Nanobody variants against the DNA sulfur modification protein DndE

Target, DndE from Pseudomonadota (possibly a single domain): MNTTLQTIDSIKLSEKQKQQLVRLKSKTGIENWNVLCRWALCMSLAEDSIPPVEEIPSDSNVEMSWKVFAGEYADVYLAVLREAYQKQSAHLEGVHFGDFLKLHLNRGISFSLSFPSYKCKGL

Starting nanobody (both chains numbered sequentially, not by an antibody scheme): QLQLVESGGGLVQAGGSMRLSCAASGTIINYLAGWHRQAPGKQRELVAKIFLSVTSYDDSVKGRFTISRDNTKNTVYLQMNSLKVEDTAVYYCAATNPILGDPPYWGQGTQVTVSS

Here is the predicted structure of the unmutated complex.
Amino acid sequence: MNTTLQTIDSIKLSEKQKQQLVRLKSKTGIENWNVLCRWALCMSLAEDSIPPVEEIPSDSNVEMSWKVFAGEYADVYLAVLREAYQKQSAHLEGVHFGDFLKLHLNRGISFSLSFPSYKCKGL
Amino acid sequence: QLQLVESGGGLVQAGGSMRLSCAASGTIINYLAGWHRQAPGKQRELVAKIFLSVTSYDDSVKGRFTISRDNTKNTVYLQMNSLKVEDTAVYYCAATNPILGDPPYWGQGTQVTVSS
């Protein structure tokens, strides 16, 4: 896998994910979609286990560029994603890098709703 | 407010080793942590950084320095091996929460002096 080919252009949420994040905004008081998504992504990447492979639609009106998603530390988030992908890719046949992000984001959003204090101390 | 306190600096001969510690006043599990250094008459420069499982190093220290952390002790480390006179600097610990995008917190610095 060539790391120079592993990029992300934009992230478009599913309608399910949008509704989950609306609940999370209410629960946490955090207003920004990108902050909630970063939190969710980090929760999932902190797990040693591989997220389940599933189809995640892009059917909501919530879309953000990678720059908006990752903010000032975009290079750090890419580095974490690339390292995780390299380690996990042998078990993720047919999953491209952009889909890998979507799997982790999806699992992280579910973690945040089901286990609000799960690995998120200090946030 | 996160407070950072560096320790472990001092005088060491070229070729030697030294380990710096950066103790944080609270949990740092979600923080991007790093070490910077400032040599006399030079600008402060990034030496190494760590976030989750990922580390990054300035080219001048690759293979010689290792950043690590212990989340149970809220401490970040810099193991410095094969030290050179040009590594002489004040070393600063920094940490920021990249989820929130806050400006970094800084320690007071610890002097490392490498003698020939």
């Amino acid at each position: 896998m060539n790391t120079t080919l592993q990029t992300i252009d934009s992230i478009k949420l599913s309608e399910k994910q949008k509704q989950q994040l609306v609940r999370l905004k209410s629960k946490t008081g955090i207003e920004n979609w990108n902050v909630l998504c970063r939190w969710a992504l980090c929760m999932s990447l902190a797990e040693d286990s591989i997220p389940p492979v599933e189809e995640i639609p892009s059917d909501s009106n919530v879309e953000m560029s990678w720059k908006v998603f990752a903010g000032e530390y975009a290079d750090v988030y890419l580095a974490v994603l690339r390292e995780a992908y390299q380690k996990q890719s042998a078990h993720l046949e047919g999953v491209h890098f952009g889909d890998f992000l979507k799997l982790h984001l999806n699992r992280g959003i579910s973690f945040s709703l089901s286990f609000p204090s799960y690995k998120c101390k200090g946030l | 407010q996160l407070q950072l306190v560096e320790s472990g600096g001092g005088l060491v001969q070229a070729g030697g080793s030294m380990r710096l510690s950066c103790a944080a006043s609270g949990t740092i599990i979600n923080y991007l942590a790093g070490w910077h250094r400032q040599a006399p008459g030079k600008q402060r420069e990034l030496v190494a950084k760590i976030f989750l499982s990922v580390t990054s190093y300035d080219d001048s220290v690759k293979g010689r320095f290792t950043i690590s952390r212990d989340n149970t002790k809220n401490t970040v480390y810099l193991q410095m091996n094969s030290l050179k006179v040009e590594d002489t600097a004040v070393y600063y610990c920094a940490a920021t929460n990249p989820i929130l995008g806050d400006p970094p917190y800084w320690g007071q610095g610890t002097q490392v002096t490498v003698s020939s």

All structures and binding outcomes described here are computed predictions, not measurements.

1. The first mutant pairs Ile99Trp with Gly101Asn in CDR3. In the starting design, which serves as the reference, Ile99 lies against target Val35, Arg38, Trp39, Cys42 and Leu123, and its backbone hydrogen-bonds to target Arg38 and Tyr77. Gly101 only grazes target Glu72 and Tyr73. The mutant ranks far lower. No binding mode is reliably modelled, so new contacts cannot be described, and the pair alone does not show which mutation is responsible.

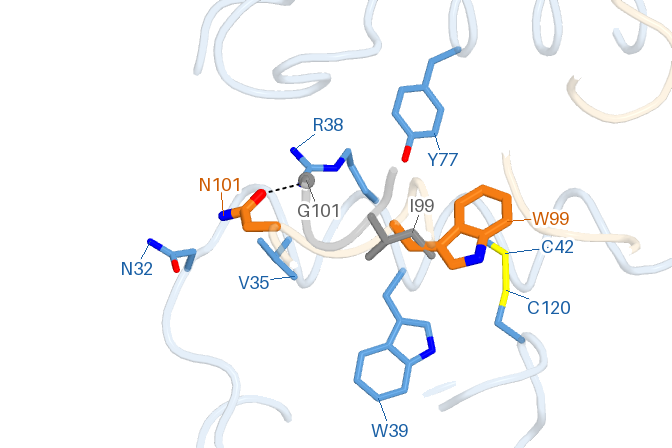
Ile99Trp and Gly101Asn, with old side chains gray, new ones orange and target residues, including Arg38, Trp39 and Tyr77, blue. Each close-up shows one of several predicted models, with close polar atoms joined by dashes; a bond that most other predictions lack is treated as absent in the text.

2. Ile99Trp is made alone, placing an indole where isoleucine meets the target helix bearing Val35, Arg38, Trp39 and Cys42. The predicted loss is large, and the nanobody's position is again uncertain. Tryptophan is thus sufficient for a loss like that of mutant 1, perhaps because its flat ring cannot reproduce the fit of a compact, branched side chain.

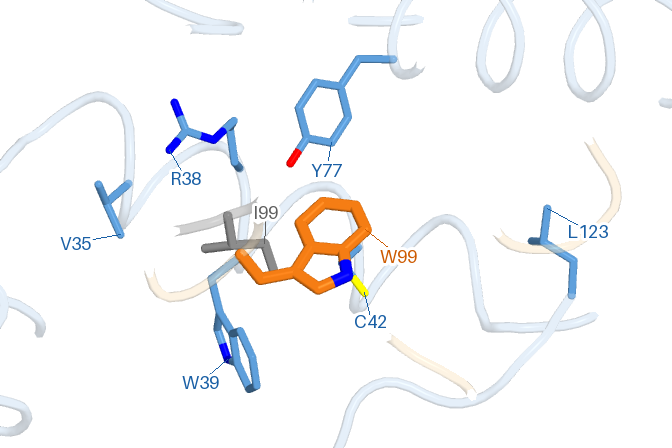
Ile99Trp with target Val35, Arg38, Trp39 and Cys42.

3. Leu32Ile alters a CDR1 residue resting on target Tyr73, while Ile99Leu alters the contact with target Trp39 and its neighbours. Predicted binding is far weaker, with no dependable model of the complex. Both mutations preserve size and hydrophobicity, which suggests that side-chain branching matters at one or both sites.

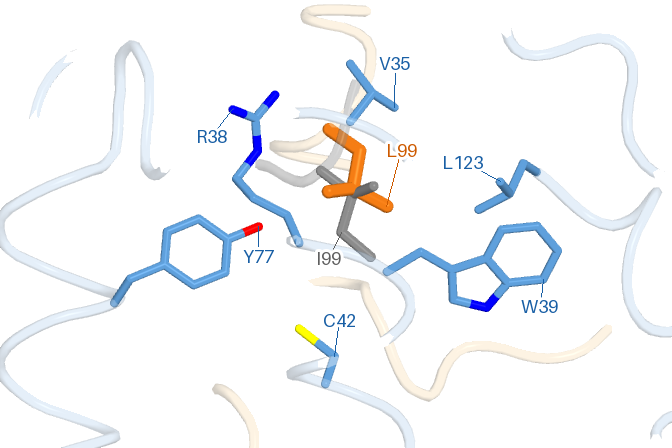
Ile99Leu with target Val35, Trp39, Cys42 and Leu123.

4. Asn30Glu changes a CDR1 residue with no stable target contact, and Ile99Lys replaces the side chain lying against target Val35, Trp39 and Leu123. The calculation strongly disfavors the pair and yields no clear binding mode. A charge among largely nonpolar neighbours is a plausible cost, although the lysine is not tested alone.

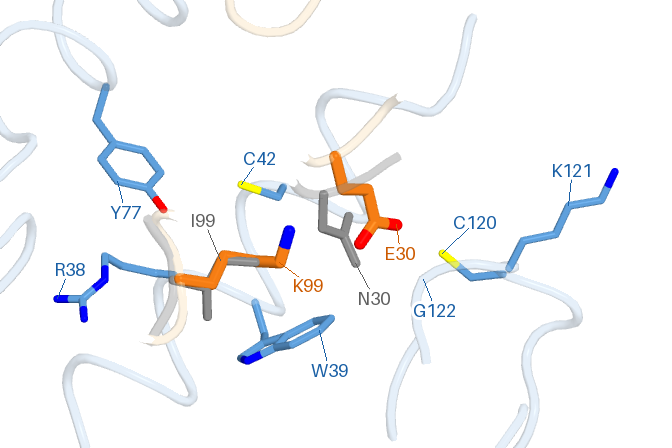
Ile99Lys and Asn30Glu with target Arg38, Trp39, Lys121 and Gly122.

5. Asn97Ser and Pro98Phe are adjacent in CDR3. Asn97 brushes target Gly122 and Leu123, while Pro98 contacts target Tyr73 and hydrogen-bonds through its backbone to target Tyr77. This mutant ranks far below the reference and cannot be placed reliably. Removing proline may loosen the loop that presents binder Ile99, but either mutation could contribute.

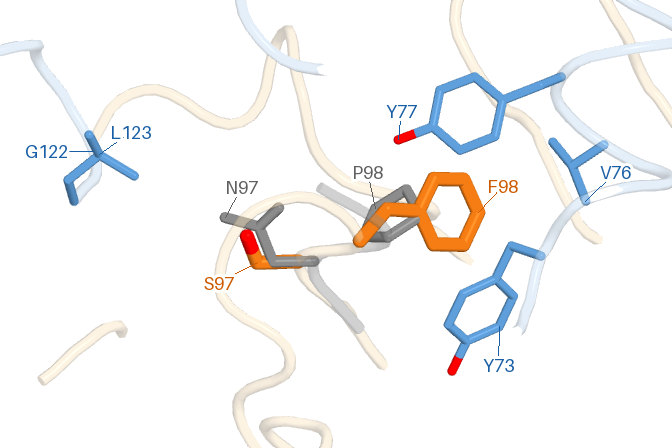
Pro98Phe and Asn97Ser with target Tyr73, Tyr77 and Leu123.

6. Ile99Met substitutes an unbranched nonpolar side chain for the isoleucine beside target Arg38, Trp39 and Cys42. The mutant is predicted to bind far more weakly, and its orientation on the target is unresolved. Hydrophobicity alone appears insufficient here; the shape and limited flexibility of isoleucine probably count as well.

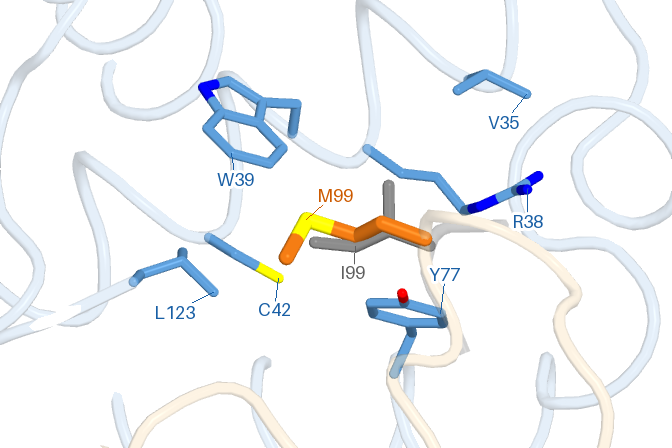
Ile99Met with target Arg38, Trp39, Cys42 and Tyr77.

7. Ile99Leu, at the contact with target Trp39, is now combined with Gly101Tyr, where glycine lightly touches target Glu72 and Tyr73. A large predicted loss follows, leaving no trustworthy interface. Leucine at position 99 is shared with mutant 3 and is therefore suspect, but each time a second mutation accompanies it.

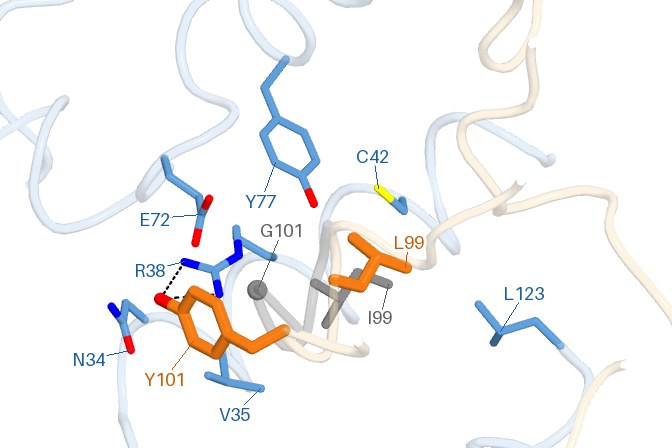
Ile99Leu and Gly101Tyr with target Val35, Arg38, Glu72 and Tyr77.

8. Thr96Trp enlarges a CDR3 residue that sits against target Tyr73. Predicted binding is much weaker, and no well-defined complex emerges. The likely explanation is that the space beside the tyrosine accommodates a small side chain but not an indole.

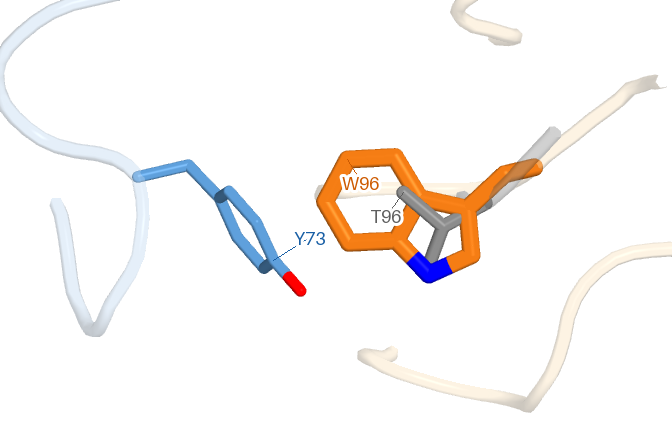
Thr96Trp with target Tyr73.

9. Phe51Tyr and Leu52Gln lie in CDR2. Phe51 covers target Cys42, Val76, Tyr77 and Val80, and Leu52 also meets Val80. The pair ranks far lower, without a reliable binding mode, so the starting design remains the reference. Both mutations bring polar groups to a mostly hydrophobic patch, where burial may be costly; their separate effects are unknown.

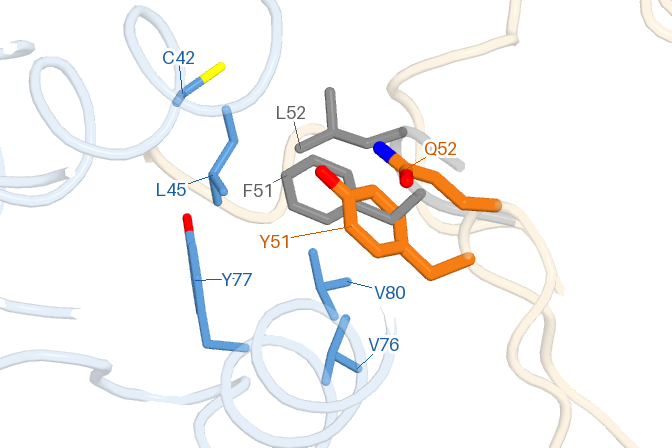
Phe51Tyr and Leu52Gln with target Cys42, Val76, Tyr77 and Val80.

10. Tyr31Arg replaces a CDR1 residue that has no persistent contact with the target. The predicted gain is large, and this mutant becomes the reference. Arg31 hydrogen-bonds to the backbone of target Leu123. Binder Ile29 and Asn30 now rest on target Gly122, with Asn30 also bonding to its backbone. The long, positively charged hydrogen-bond donor seems to suit the target's C-terminal end and to help CDR1 engage it.

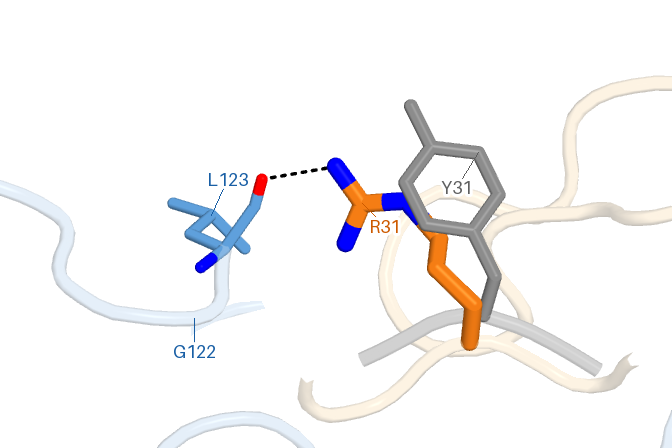
Tyr31Arg with target Gly122 and Leu123.

11. Asn30Asp is combined with Ser53Gly in CDR2. Asn30 touches target Cys42 and Gly122 and bonds to the latter's backbone, whereas Ser53 scarcely reaches target Glu83. The ranking is essentially unchanged, and neither mutation is kept. Neither new residue holds a steady contact, and binder Ile29, Arg31 and Phe51 disengage from target Gly122, Leu123 and Tyr77, respectively. Binder Lys49 gains a salt bridge to target Asp75 and contact with target Val76, which may compensate.

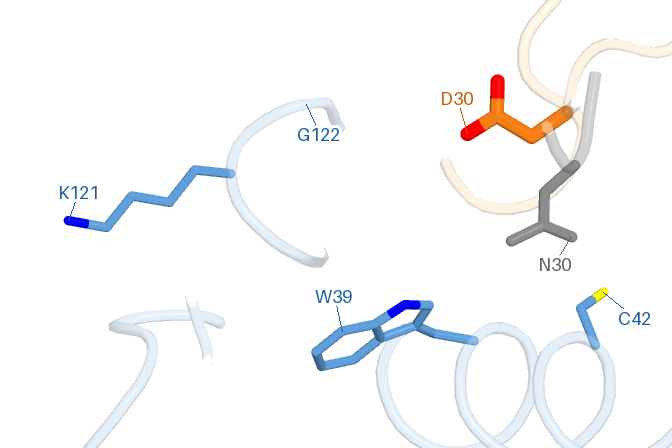
Asn30Asp with target Trp39, Cys42, Lys121 and Gly122.

12. Leu52Ile moves the branch point of a side chain that, in the current reference, contacts target Cys42, Leu45 and Val80. It is strongly disfavored by the calculation. Ile52 meets the same residues, but binder Phe51 leaves target Cys42, and binder Ile29 and Asn30 stop packing against target Gly122. Binder Thr27 and Ser53 gain contacts with target Gly122 and Glu83, respectively. Branching nearer the backbone may shift the loops, though these exchanges do not readily explain so large a loss.

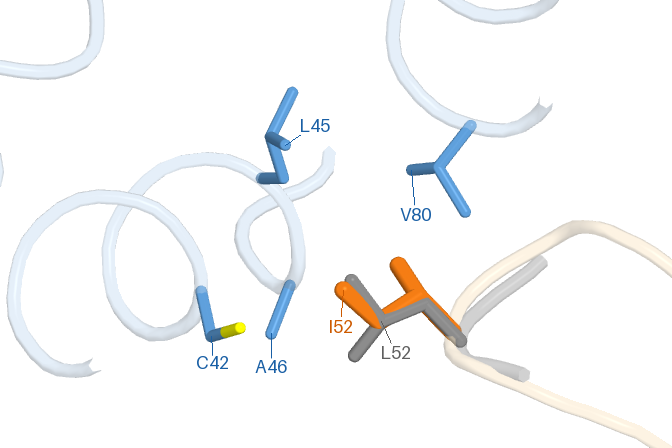
Leu52Ile with target Cys42, Leu45, Ala46 and Val80.

13. Arg31Gly removes the side chain that bonds to the backbone of target Leu123. The mutant ranks lower, so arginine stays. Gly31 only skims Leu123, and binder Ile29 and Asn30 lose their hold on target Gly122, although binder Lys49 pairs with target Asp75. This supports the inference that arginine helps position the neighbouring CDR1 residues.

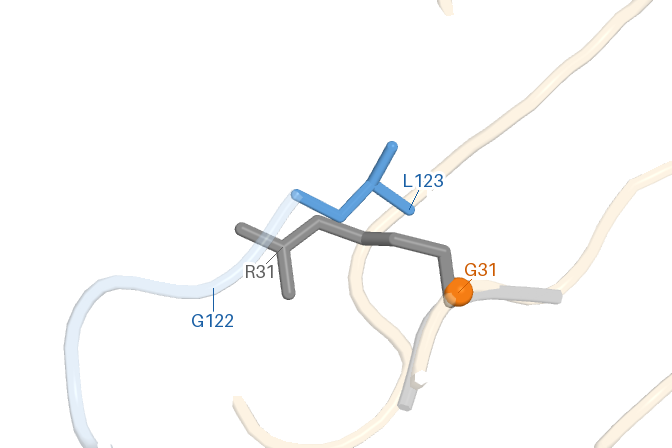
Arg31Gly with target Gly122 and Leu123.

14. Ala33Met changes a CDR1 residue without a stable target contact, and Gly101Glu adds a side chain where CDR3 grazes target Glu72 and Tyr73. The mutant is predicted to bind more tightly, and both mutations enter the reference. Glu101 forms a salt bridge with target Arg38, bonds to the backbone of Glu72 and lies against Tyr73, apparently outweighing the nearby negative charge of Glu72. Binder Leu52 gains target Ala46 and binder Ser53 bonds to target Glu83, while binder Arg31 loses its bond to target Leu123 and binder Phe51 its contact with target Cys42. Met33 makes no lasting contact, so glutamate is the likelier contributor, but neither is isolated.

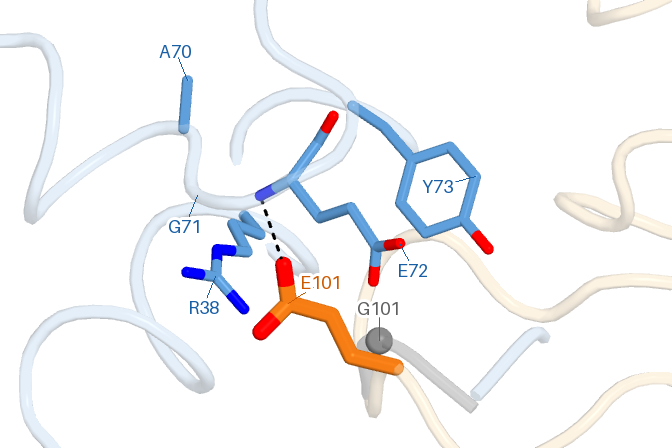
Gly101Glu with target Arg38, Glu72 and Tyr73.

15. Ile29Leu and Asn30Leu alter two CDR1 residues that rest on target Gly122; Asn30 also bonds to that backbone and touches target Cys42. Predicted binding is stronger, and the pair is carried forward. Leu30 gives up the hydrogen bond but contacts target Cys42, Met43 and Gly122, while Leu29 just reaches target Ala46. Binder Thr27 meets Gly122, binder Asn97 bonds to the backbone of target Leu123, and binder Phe51 trades target Tyr77 for Cys42. Broader nonpolar packing on the helix may explain the gain, which cannot be assigned to either leucine alone.

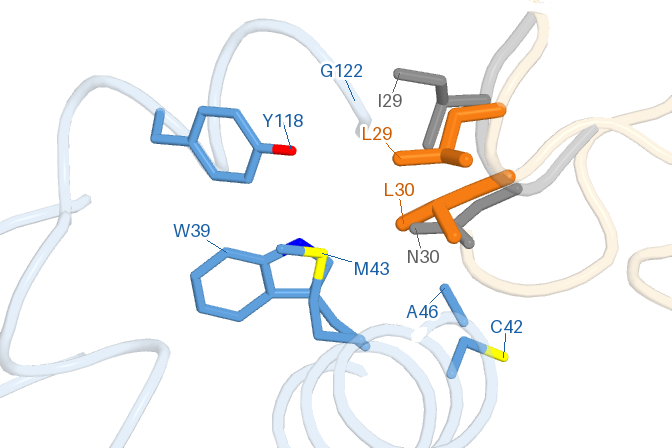
Asn30Leu and Ile29Leu with target Cys42, Met43, Ala46 and Gly122.

16. Ser53Lys replaces the hydrogen-bond partner of target Glu83, and Pro98Met replaces the ring lying on target Tyr73 and Tyr77. Predicted binding is about the same, and the reference stands. Lys53 forms a salt bridge with target Asp48 but approaches the like-charged target Lys87. Met98 keeps both tyrosine contacts and the backbone bond to Tyr77, and adds target Val76. Binder Arg31 gains a hydrogen bond, while binder Thr27, Leu30 and Leu52 each lose a contact, so the effects may cancel. Proline is evidently dispensable in this setting.

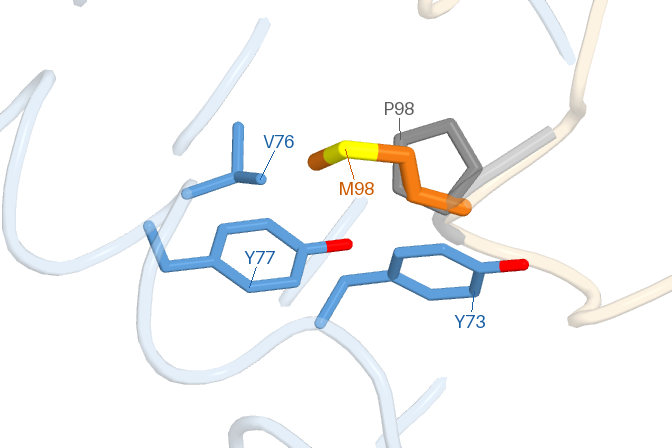
Pro98Met with target Tyr73, Val76 and Tyr77.

17. Thr27Glu places a charge in CDR1 where threonine touches target Gly122. The calculation shows no clear preference, and threonine is retained. Glu27 hydrogen-bonds to the Gly122 backbone, and binder Leu29 settles against target Ala46. These contacts seem roughly equivalent to the packing they replace.

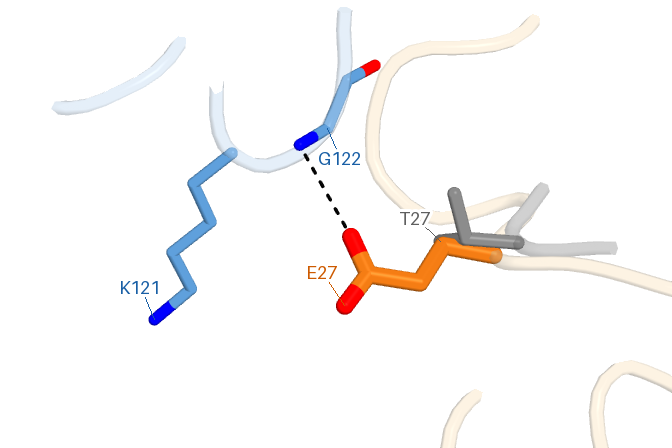
Thr27Glu with target Lys121 and Gly122.

18. Ile99Tyr changes the residue that contacts target Arg38, Trp39, Cys42 and Leu123 and bonds through its backbone to Arg38 and target Tyr77. The result is a predicted loss, although the complex remains defined. Tyr99 retains those packing partners and adds Tyr77, but loses the backbone bond to it. Binder Pro98 also leaves Tyr77, and binder Leu100 shifts from target Leu123 to Val35. A ring can thus be accommodated in this background, probably at the price of displacing CDR3.

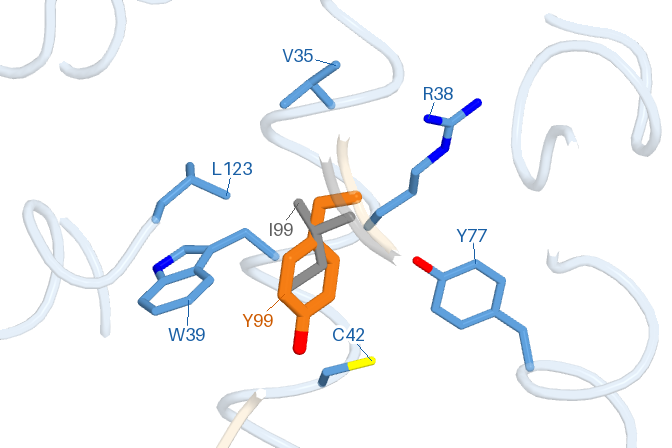
Ile99Tyr with target Arg38, Trp39, Tyr77 and Leu123.

19. Thr96Val exchanges a hydroxyl for a methyl group in the residue beside target Tyr73. The mutant ranks about level with the reference and is not adopted. Val96 preserves the contact, and binder Arg31 bonds to the backbones of target Gly122 and Leu123. Together with mutant 8, this suggests that size matters more than the hydroxyl at position 96.

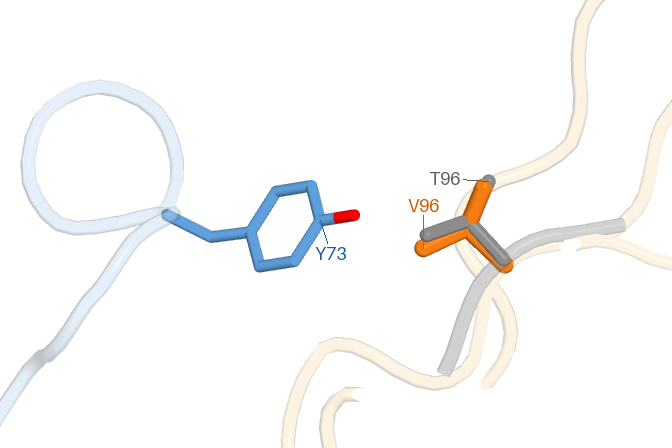
Thr96Val with target Tyr73.

The best design overall is mutant 15, which carries Ile29Leu, Asn30Leu, Tyr31Arg, Ala33Met and Gly101Glu. It ranks far higher than the starting design, and its interface is modelled with confidence.

Final sequence: QLQLVESGGGLVQAGGSMRLSCAASGTILLRLMGWHRQAPGKQRELVAKIFLSVTSYDDSVKGRFTISRDNTKNTVYLQMNSLKVEDTAVYYCAATNPILEDPPYWGQGTQVTVSS

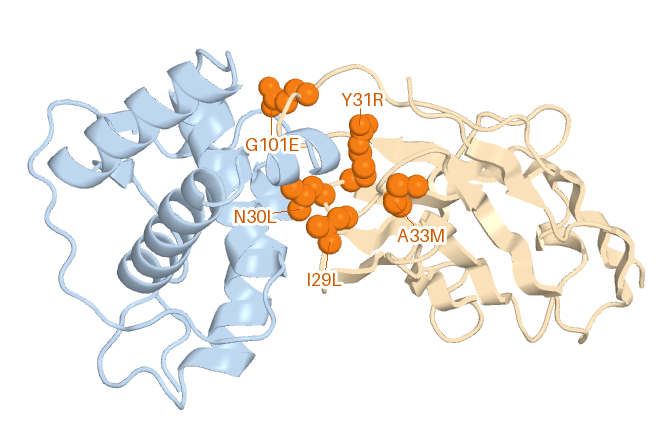
The final complex, with the target pale blue, the nanobody pale orange and side chains that differ from the start as orange spheres.

Against DndE, the predictions favor a closely fitted nonpolar centre with polar contacts around it. Binder position 99 prefers isoleucine, set against target Arg38, Trp39, Cys42 and Leu123, with backbone hydrogen bonds to Arg38 and Tyr77. Every mutant that replaces it ranks lower. Binder Phe51, Leu52 and Val54 cover the patch around target Val80, while binder Leu32, a small residue at 96 (threonine or valine) and Pro98 surround target Tyr73. Methionine at 98 is tolerated alongside Lys53.

Around this centre, the calculation favors arginine at binder position 31, the only gain traced to a single mutation, although its bond to target Leu123 does not persist in the final design. It also favors glutamate at 101, facing target Arg38, and leucine at 30, against target Cys42 and Met43, each as part of a pair. Binder positions 27 and 53 appear more permissive. The predictions argue against a bulky ring at 96, against making 51 and 52 more polar together, and against treating leucine and isoleucine as interchangeable at closely packed sites.